Side-chain swaps in a minibinder against a Bacillota sporulation protein

A tyrosine at the end of a strand, just before a short loop, was the landmark of the site studied on this sporulation protein from Bacillota. The binder was a helical protein of 87 residues. All structures and binding outcomes described here are computational predictions, not measurements.

Target sequence: MSKIRKSPQKQTAIRAKEAFTESLRLPRDVMLGASILTLIGDTELLVENYRGILEYTQECILLQGKHTRIRIEGCCLKIVYYTNEDMKIAGKISGVRYL

Starting binder: SKEYEEFLKEIAIEVEKIKSEKEIEEVLEKIKKKVEEFYEEYKKNGKKEEYRSFLLGLLNILRDEEDEEFQEFQMFLLDALNELAEQ

Structure prediction before any mutation:
């Protein structure tokens, strides 16, 4: 497992996404514990430090965080990209709820 | 009754045990074949929710995989889920 996940594979298609995260300069302690949600208007949401995707429809994307579930509500919701650490959601976002 | 759940459990174990690039390719081919089977069953029988749940399960299992072949397949899964959501 760990040998397959060595650094050469980390320098492939996700480097651009890592550069975006680094530009935010988020504290490492925050990234290791809490999910970080960056909402740009009501049309784009960047999620960092998520653990899983529990539901995925146009009206609801349900994510598993470390201690809570995060429900993103809206319409025309879609995940634009995702990695093991972050994702970008686009659409018309009407709410974010912690469960 | 949910064949995909048994496959997902089995494939999650196989993914954790991968030790070589050859095993990556073999596991991916097994996954791709199963995706095609469920897609065909969805088109024939209208089992949209089973197909969606299966794709979502795969997305979660492969989320941590950094190998380029897995990452390309992750994008395929995301595209398939987006197309399904647009219906």
């Amino acid at each position: 497992m760990s040998k397959i996940r060595k650094s050469p594979q980390k320098q492939t298609a996700i480097r651009a996404k890592e550069a975006f995260t680094e530009s935010l300069r988020l504290p490492r302690d925050v990234m290791l514990g809490a999910s970080i949600l960056t909402l740009i208007g009501d049309t784009e949401l960047l999620v960092e430090n998520y653990r899983g995707i529990l539901e995925y429809t146009q009206e609801c994307i349900l994510l598993q965080g470390k201690h809570t579930r995060i429900r993103i509500e809206g319409c025309c919701l879609k995940i634009v990209y995702y990695t093991n650490e972050d994702m970008k959601i686009a659409g018309k976002i009407s709410g974010v709820r912690y469960l | 009754s949910k064949e995909y759940e048994e496959f997902l459990k089995e494939i999650a174990i196989e993914v954790e045990k991968i030790k070589s690039e050859k095993e990556i390719e073999e596991v991916l081919e097994k996954i791709k074949k199963k995706v095609e089977e469920f897609y065909e069953e969805y088109k024939k029988n209208g089992k949209k929710e089973e197909y969606r749940s299966f794709l979502l399960g795969l997305l979660n299992i492969l989320r941590d995989e950094e190998d380029e072949e897995f990452q390309e397949f992750q994008m395929f899964l995301l595209d398939a889920l987006n197309e399904l959501a647009e219906q």

That tyrosine, the target's Tyr82, lay against the binder's third and fourth helices, which also reached the target's Ile53 and Tyr56. Each round made one or more swaps in the reference, meaning the best design so far. Below, swapped residues belong to the binder and their contact partners to the target.

1. S53N replaced a third-helix serine that had no lasting contact with the target. The ranking was essentially unchanged, and the starting design remained the reference. Asparagine found no steady partner either, which probably explains the indifference.

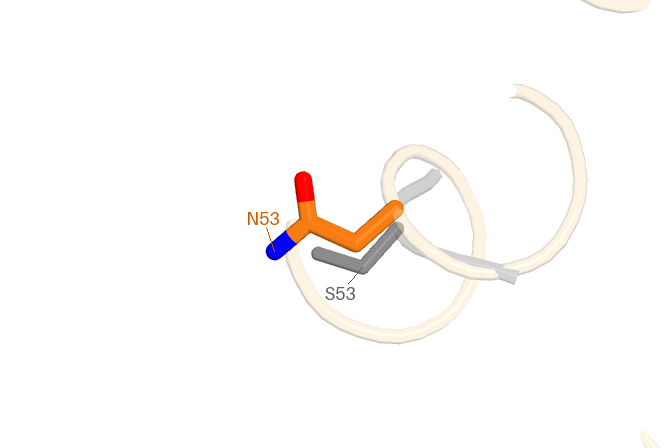
The binder's S53N, with no target residue near enough to draw; close-ups show old side chains in gray, new ones in orange and target residues in blue. Only one of the repeated predictions is pictured each time, with dashes for its possible hydrogen bonds; the text goes by what most predictions agree on, which may be fewer bonds.

2. L59Q, D64E and L78M came together. Leu59 had rested against Ile53 and Tyr82, loop residue Asp64 had grazed Asn84, and Leu78, on the fourth helix, had met Tyr56 and Ile79. The variant ranked about level and was not kept. Gln59 and Glu64 made only glancing contacts, Met78 moved to Tyr82, and the binder's Ala85 reached Tyr56. Gains and losses may have cancelled.

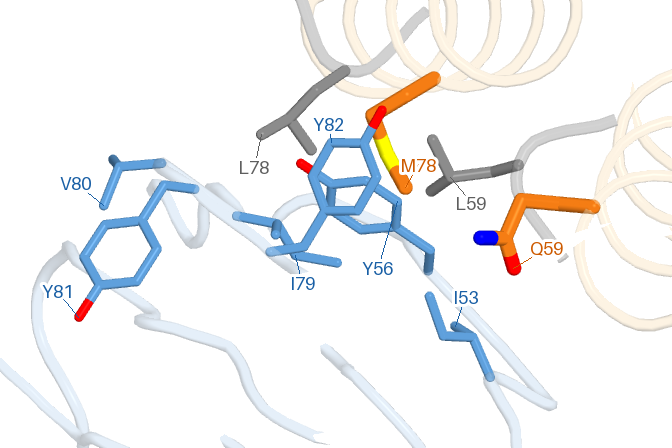
L59Q and L78M near the target's Ile53, Tyr56, Ile79 and Tyr82.

3. S53N returned alongside R63K and A85V. Arg63, on the third helix, had hydrogen-bonded to the backbone of Tyr50, Arg51 and Asn84, while Ala85, on the fourth, had only brushed Gln58. This was a far better predicted binder and became the reference. Lys63 kept the bond to Asn84 and lay along Tyr50, Arg51 and Tyr82. Val85 covered Tyr56, Thr57 and Gln58, plausibly filling space that alanine left open. Asn53 again had no steady contact, so the other two swaps probably mattered more, though neither was tested alone.

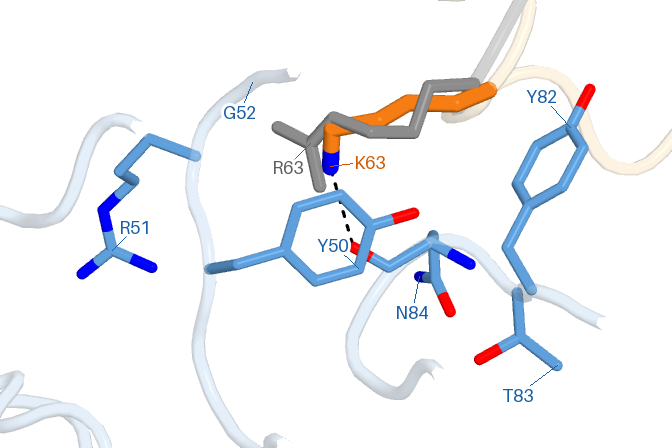
R63K among the target's Tyr50, Arg51, Tyr82 and Asn84.

4. L81Y altered a fourth-helix leucine that leaned on Tyr56. The modelled interaction got weaker. The new tyrosine still touched Tyr56 and hydrogen-bonded to its backbone, but the binder's Leu56 and Val85 both lost hold of that residue. The larger ring may have crowded them away.

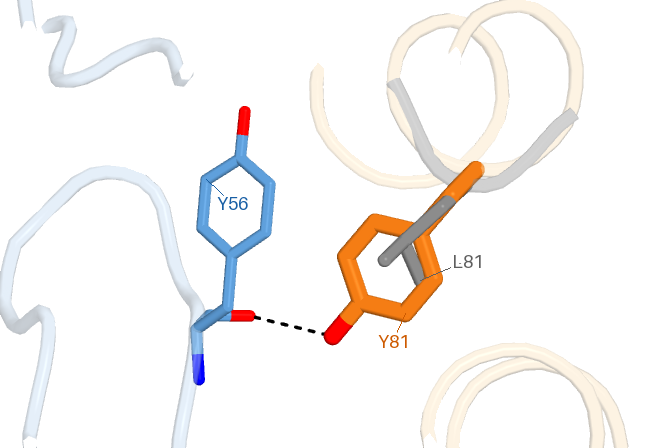
L81Y beside the target's Tyr56.

5. L56E, L81I and E86Q were combined. Leu56, on the third helix, had contacted Ile53, Glu55 and Tyr56; Leu81 had touched Tyr56; and Glu86 had formed a salt bridge with Lys78. The calculation strongly disfavored the variant and gave no reliable placement for it. A negative charge near the target's Glu55 and the loss of the salt bridge were both plausible causes, but the swaps could not be separated.

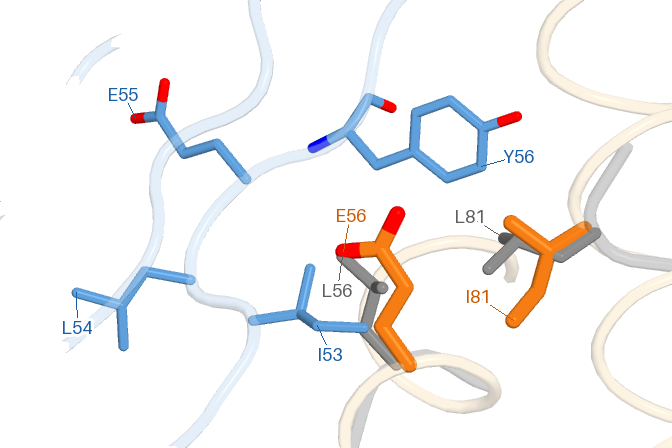
L56E and L81I, overlaid on the earlier pose near the target's Ile53, Glu55 and Tyr56.

6. N82R changed a fourth-helix asparagine that hydrogen-bonded to Tyr56 and to the backbone of Ile79, and also touched Lys78. The design ranked far lower, with no dependable model of the complex. Arginine was probably too long to reproduce those bonds, and would have brought a positive charge close to the target's Lys78.

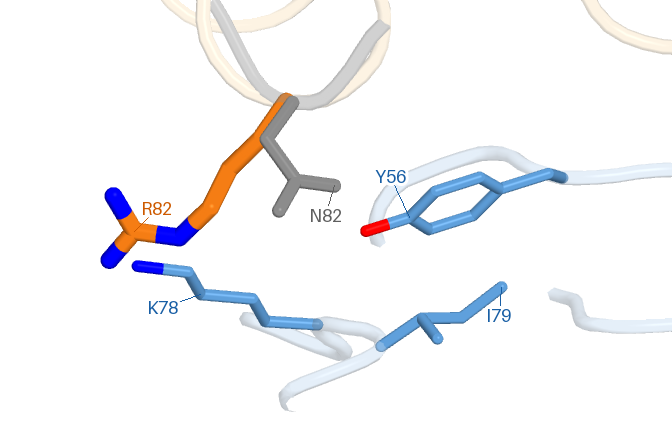
N82R, overlaid on the earlier pose by the target's Tyr56, Lys78 and Ile79.

7. Q74K swapped a fourth-helix glutamine that only skimmed Tyr82 in the reference. The modelled interaction got much stronger, and the variant became the reference. Lys74 lay against Tyr82 and made a backbone hydrogen bond with it, while the binder's Lys63 gained a bond to the backbone of Tyr50. Lysine's long hydrocarbon stem and charged tip can both suit an aromatic ring, which may account for the gain.

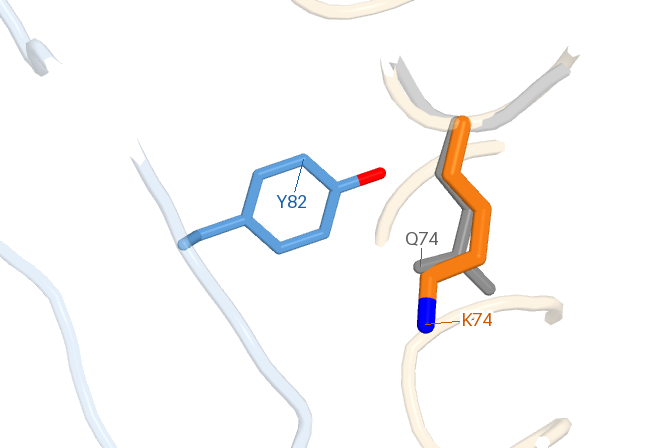
Q74K beside the target's Tyr82, with the old binder overlaid on the new pose.

8. E16W, I18R and N60V spanned two regions. Glu16, on the first helix, had made a backbone hydrogen bond with Lys3, and loop residue Ile18 had touched Arg5. Asn60, on the third helix, had bonded to the backbone of Ile53. The result was a much poorer predicted binder that could not be positioned with confidence. Valine's side chain cannot hydrogen-bond, and Arg18 may have repelled the target's Arg5, but no single cause was isolated.

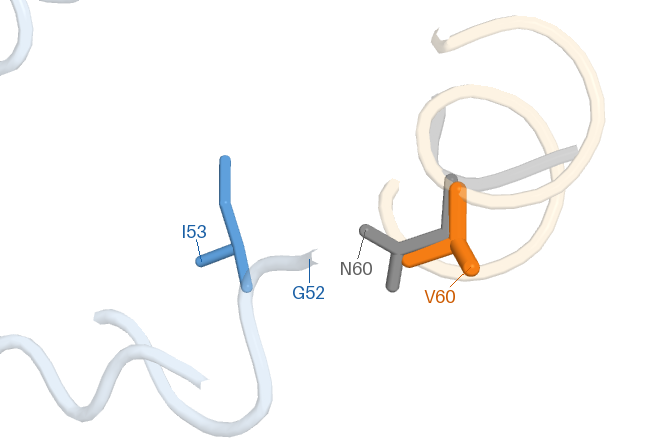
N60V, overlaid on the earlier pose next to the target's Gly52 and Ile53.

9. N82V revisited the asparagine that bridged Tyr56 and the backbone of Ile79. It ranked far worse. Valine touched Tyr56 and Gln58 but made neither hydrogen bond. Together with round 6, this suggested that the position needed a short polar side chain.

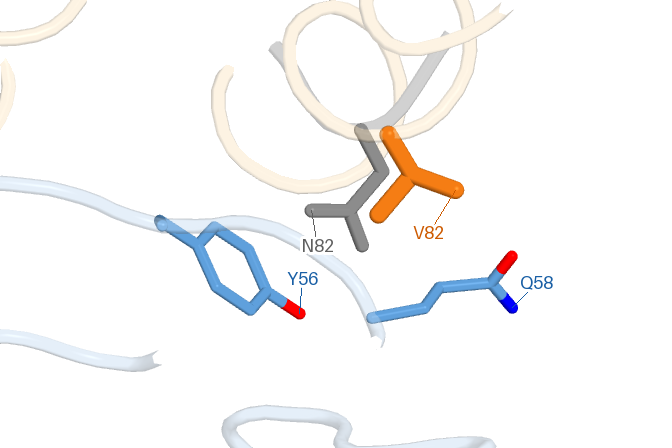
N82V near the target's Tyr56 and Gln58, with the old binder overlaid on the new pose.

10. K19F, L78E and L81I were made together. Loop residue Lys19 had grazed Arg5, Leu78 had nestled against Ile79, Tyr81 and Tyr82, and Leu81 had touched Tyr56. The combination was strongly disfavored by the calculation. Phe19 found no steady partner, and Ile81 stayed on Tyr56. Glu78 hydrogen-bonded to Tyr82 but left Ile79 and Tyr81. A charge on that largely nonpolar patch was a likely cost, although the other swaps may have contributed.

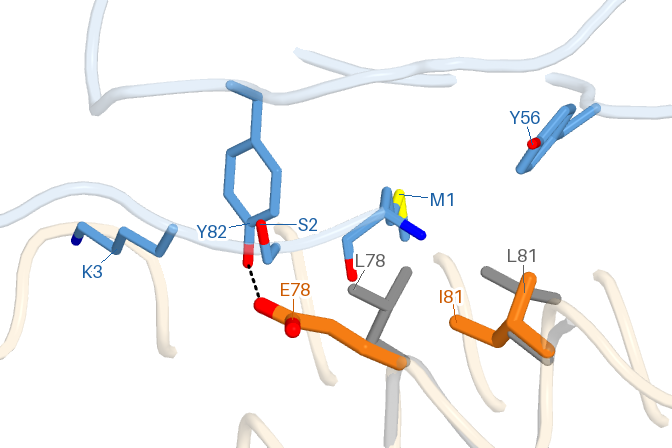
L78E and L81I with the target's Tyr56, Tyr82 and Met1 to Lys3, the old binder overlaid on the new pose.

11. L59F enlarged the third-helix leucine resting on Tyr82. The design ranked far lower. Phenylalanine settled against Tyr50 and Ile53 instead, and the binder's Lys74 no longer lay against Tyr82. The ring was probably too bulky for the space leucine had occupied.

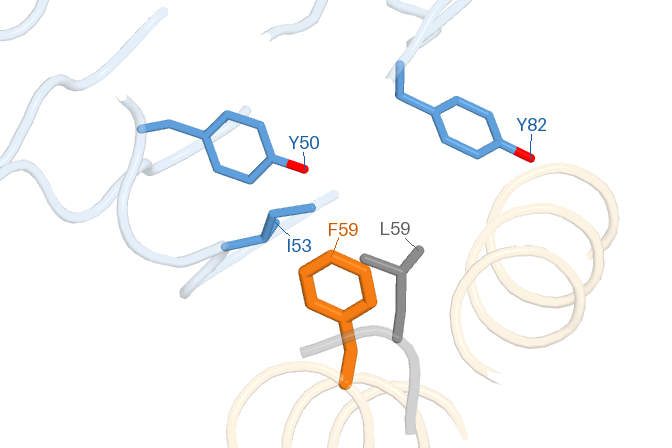
L59F among the target's Tyr50, Ile53 and Tyr82.

12. E65S replaced a loop glutamate that formed a salt bridge with Arg5. The modelled interaction became much weaker. Serine made no lasting contact, and the binder adopted a different pose. The negative charge may have helped to orient it toward the target's basic N-terminal segment.

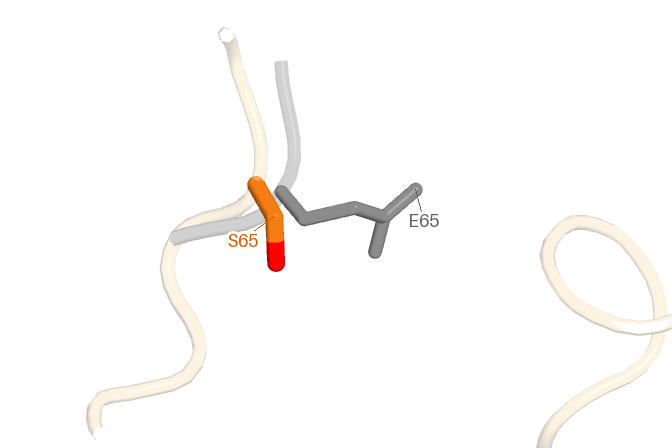
E65S, with the old binder overlaid on the new pose and no target residue near enough to draw.

13. L78V shortened the leucine lying against Ile79, Tyr81 and Tyr82. This variant was a far poorer predicted binder. Valine kept Ile79 and Tyr82 but lost Tyr81, and the binder's Lys74 gave up its backbone bond with Tyr82. Since methionine had been tolerated among the swaps of round 2, reach seemed to matter here as well as nonpolar character.

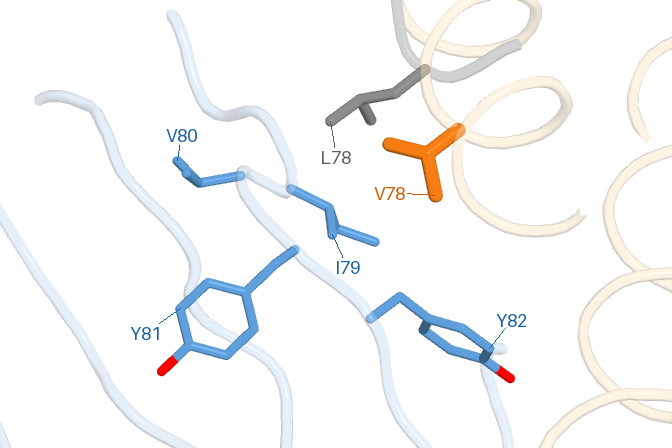
L78V against the target's Ile79, Tyr81 and Tyr82.

14. L56I moved the branch point of a side chain that touched Ile53 and Glu55. The calculation favored it, and it became the reference. Ile56 contacted Ile53 alone. As the pose adjusted, the binder's Leu59 and Lys63 gained contacts with Tyr82, while its Lys74 and Leu78 lost some. Isoleucine may have fitted the nonpolar Ile53 more neatly, but these exchanges did not clearly explain the gain.

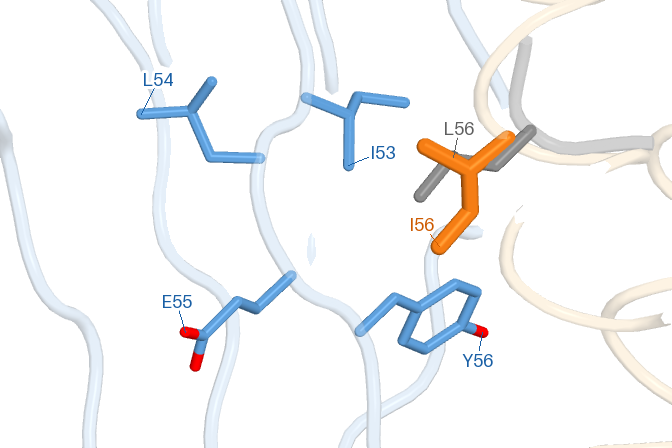
L56I alongside the target's Ile53 to Tyr56.

15. L59E changed the leucine that now both touched Tyr82 and made a backbone hydrogen bond with it. The variant ranked far worse. Glutamate stayed against Tyr82 without that bond, and the binder's Lys63 and Lys74 lost their contact with the tyrosine. Neutral glutamine had been tolerated in the mixed background of round 2, so the charge was the likely problem.

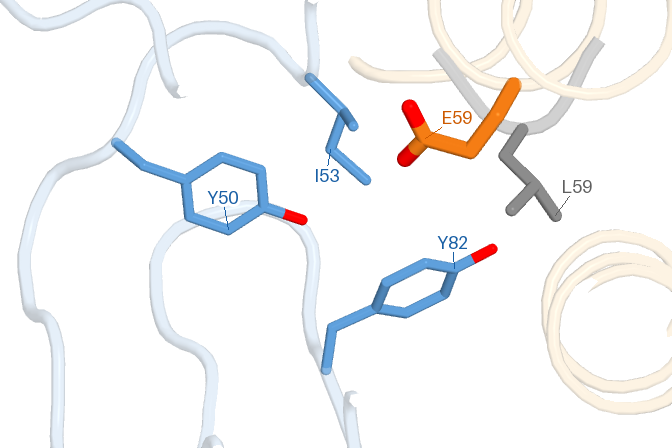
L59E near the target's Tyr50, Ile53 and Tyr82.

16. N60I replaced the asparagine that lay on Gly52 and hydrogen-bonded to the backbone of Ile53. The modelled interaction weakened sharply. Isoleucine touched Leu54 instead, while the binder's Ile56 left Ile53 and its Leu59 left Tyr82. The amide had probably held the third helix in register with the target strand, a reading consistent with round 8.

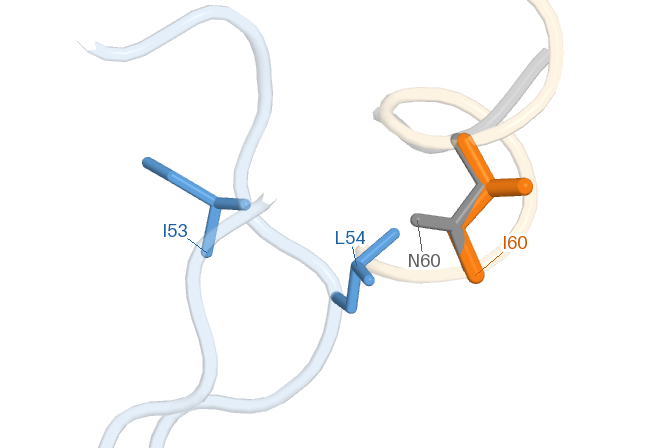
N60I by the target's Ile53 and Leu54, with the old binder overlaid on the new pose.

17. R52D, L59I and E65D were combined. Arg52, on the third helix, had brushed Tyr56 and Thr57, Leu59 had held Tyr82, and Glu65 by now only grazed Lys3. The design ranked lower and was not kept. Neither aspartate made a steady contact. Ile59 touched Tyr82 without the backbone bond, and the binder's Lys63 lost its bond to Tyr50. These losses may explain the decline, which could not be assigned to one swap.

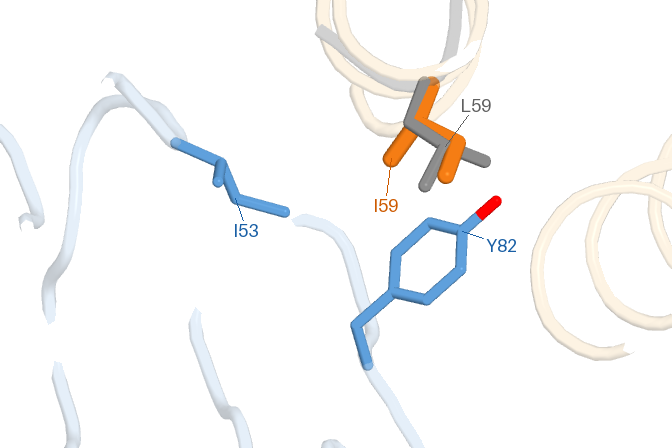
L59I with the target's Ile53 and Tyr82.

The best design overall came from round 14. It carried S53N, L56I, R63K, Q74K and A85V, ranked far higher than the start, and had a confidently predicted interface.

Final binder: SKEYEEFLKEIAIEVEKIKSEKEIEEVLEKIKKKVEEFYEEYKKNGKKEEYRNFLIGLLNILKDEEDEEFQEFKMFLLDALNELVEQ

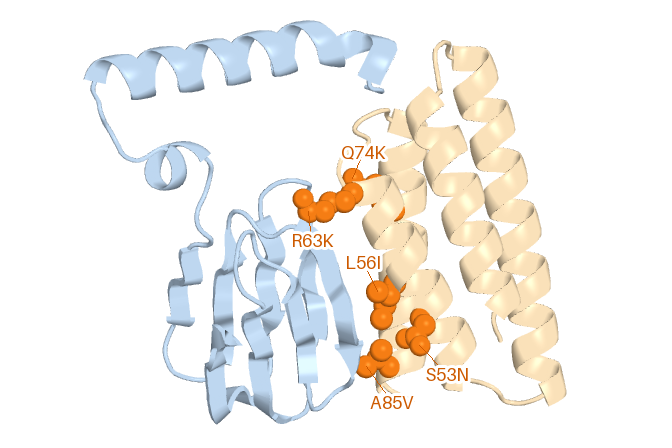
The final complex, with the target in pale blue, the binder in pale orange and side chains that differ from the start as orange spheres.

The predictions favored a binder that surrounded the target's Tyr82 with leucine at position 59 and lysines at 63 and 74. Nonpolar side chains of the proper size covered the neighboring strands: the binder's Ile56 on Ile53, Leu78 on Ile79 and Tyr81, and Leu81 and Val85 on Tyr56. Short amides at binder positions 60 and 82 supplied hydrogen bonds to the backbone of the target's Ile53 and Ile79, and to its Tyr56. At the rim, the binder's Glu16, Asp67 and Glu86 paired with the target's Lys3, Arg5 and Lys78, and keeping its Glu65 was also favored. The calculations argued against replacing the asparagine at binder position 60 or 82, placing aromatic rings at 59 or 81, shortening 78, or putting a negative charge at 59 and, less certainly, at 56 or 78.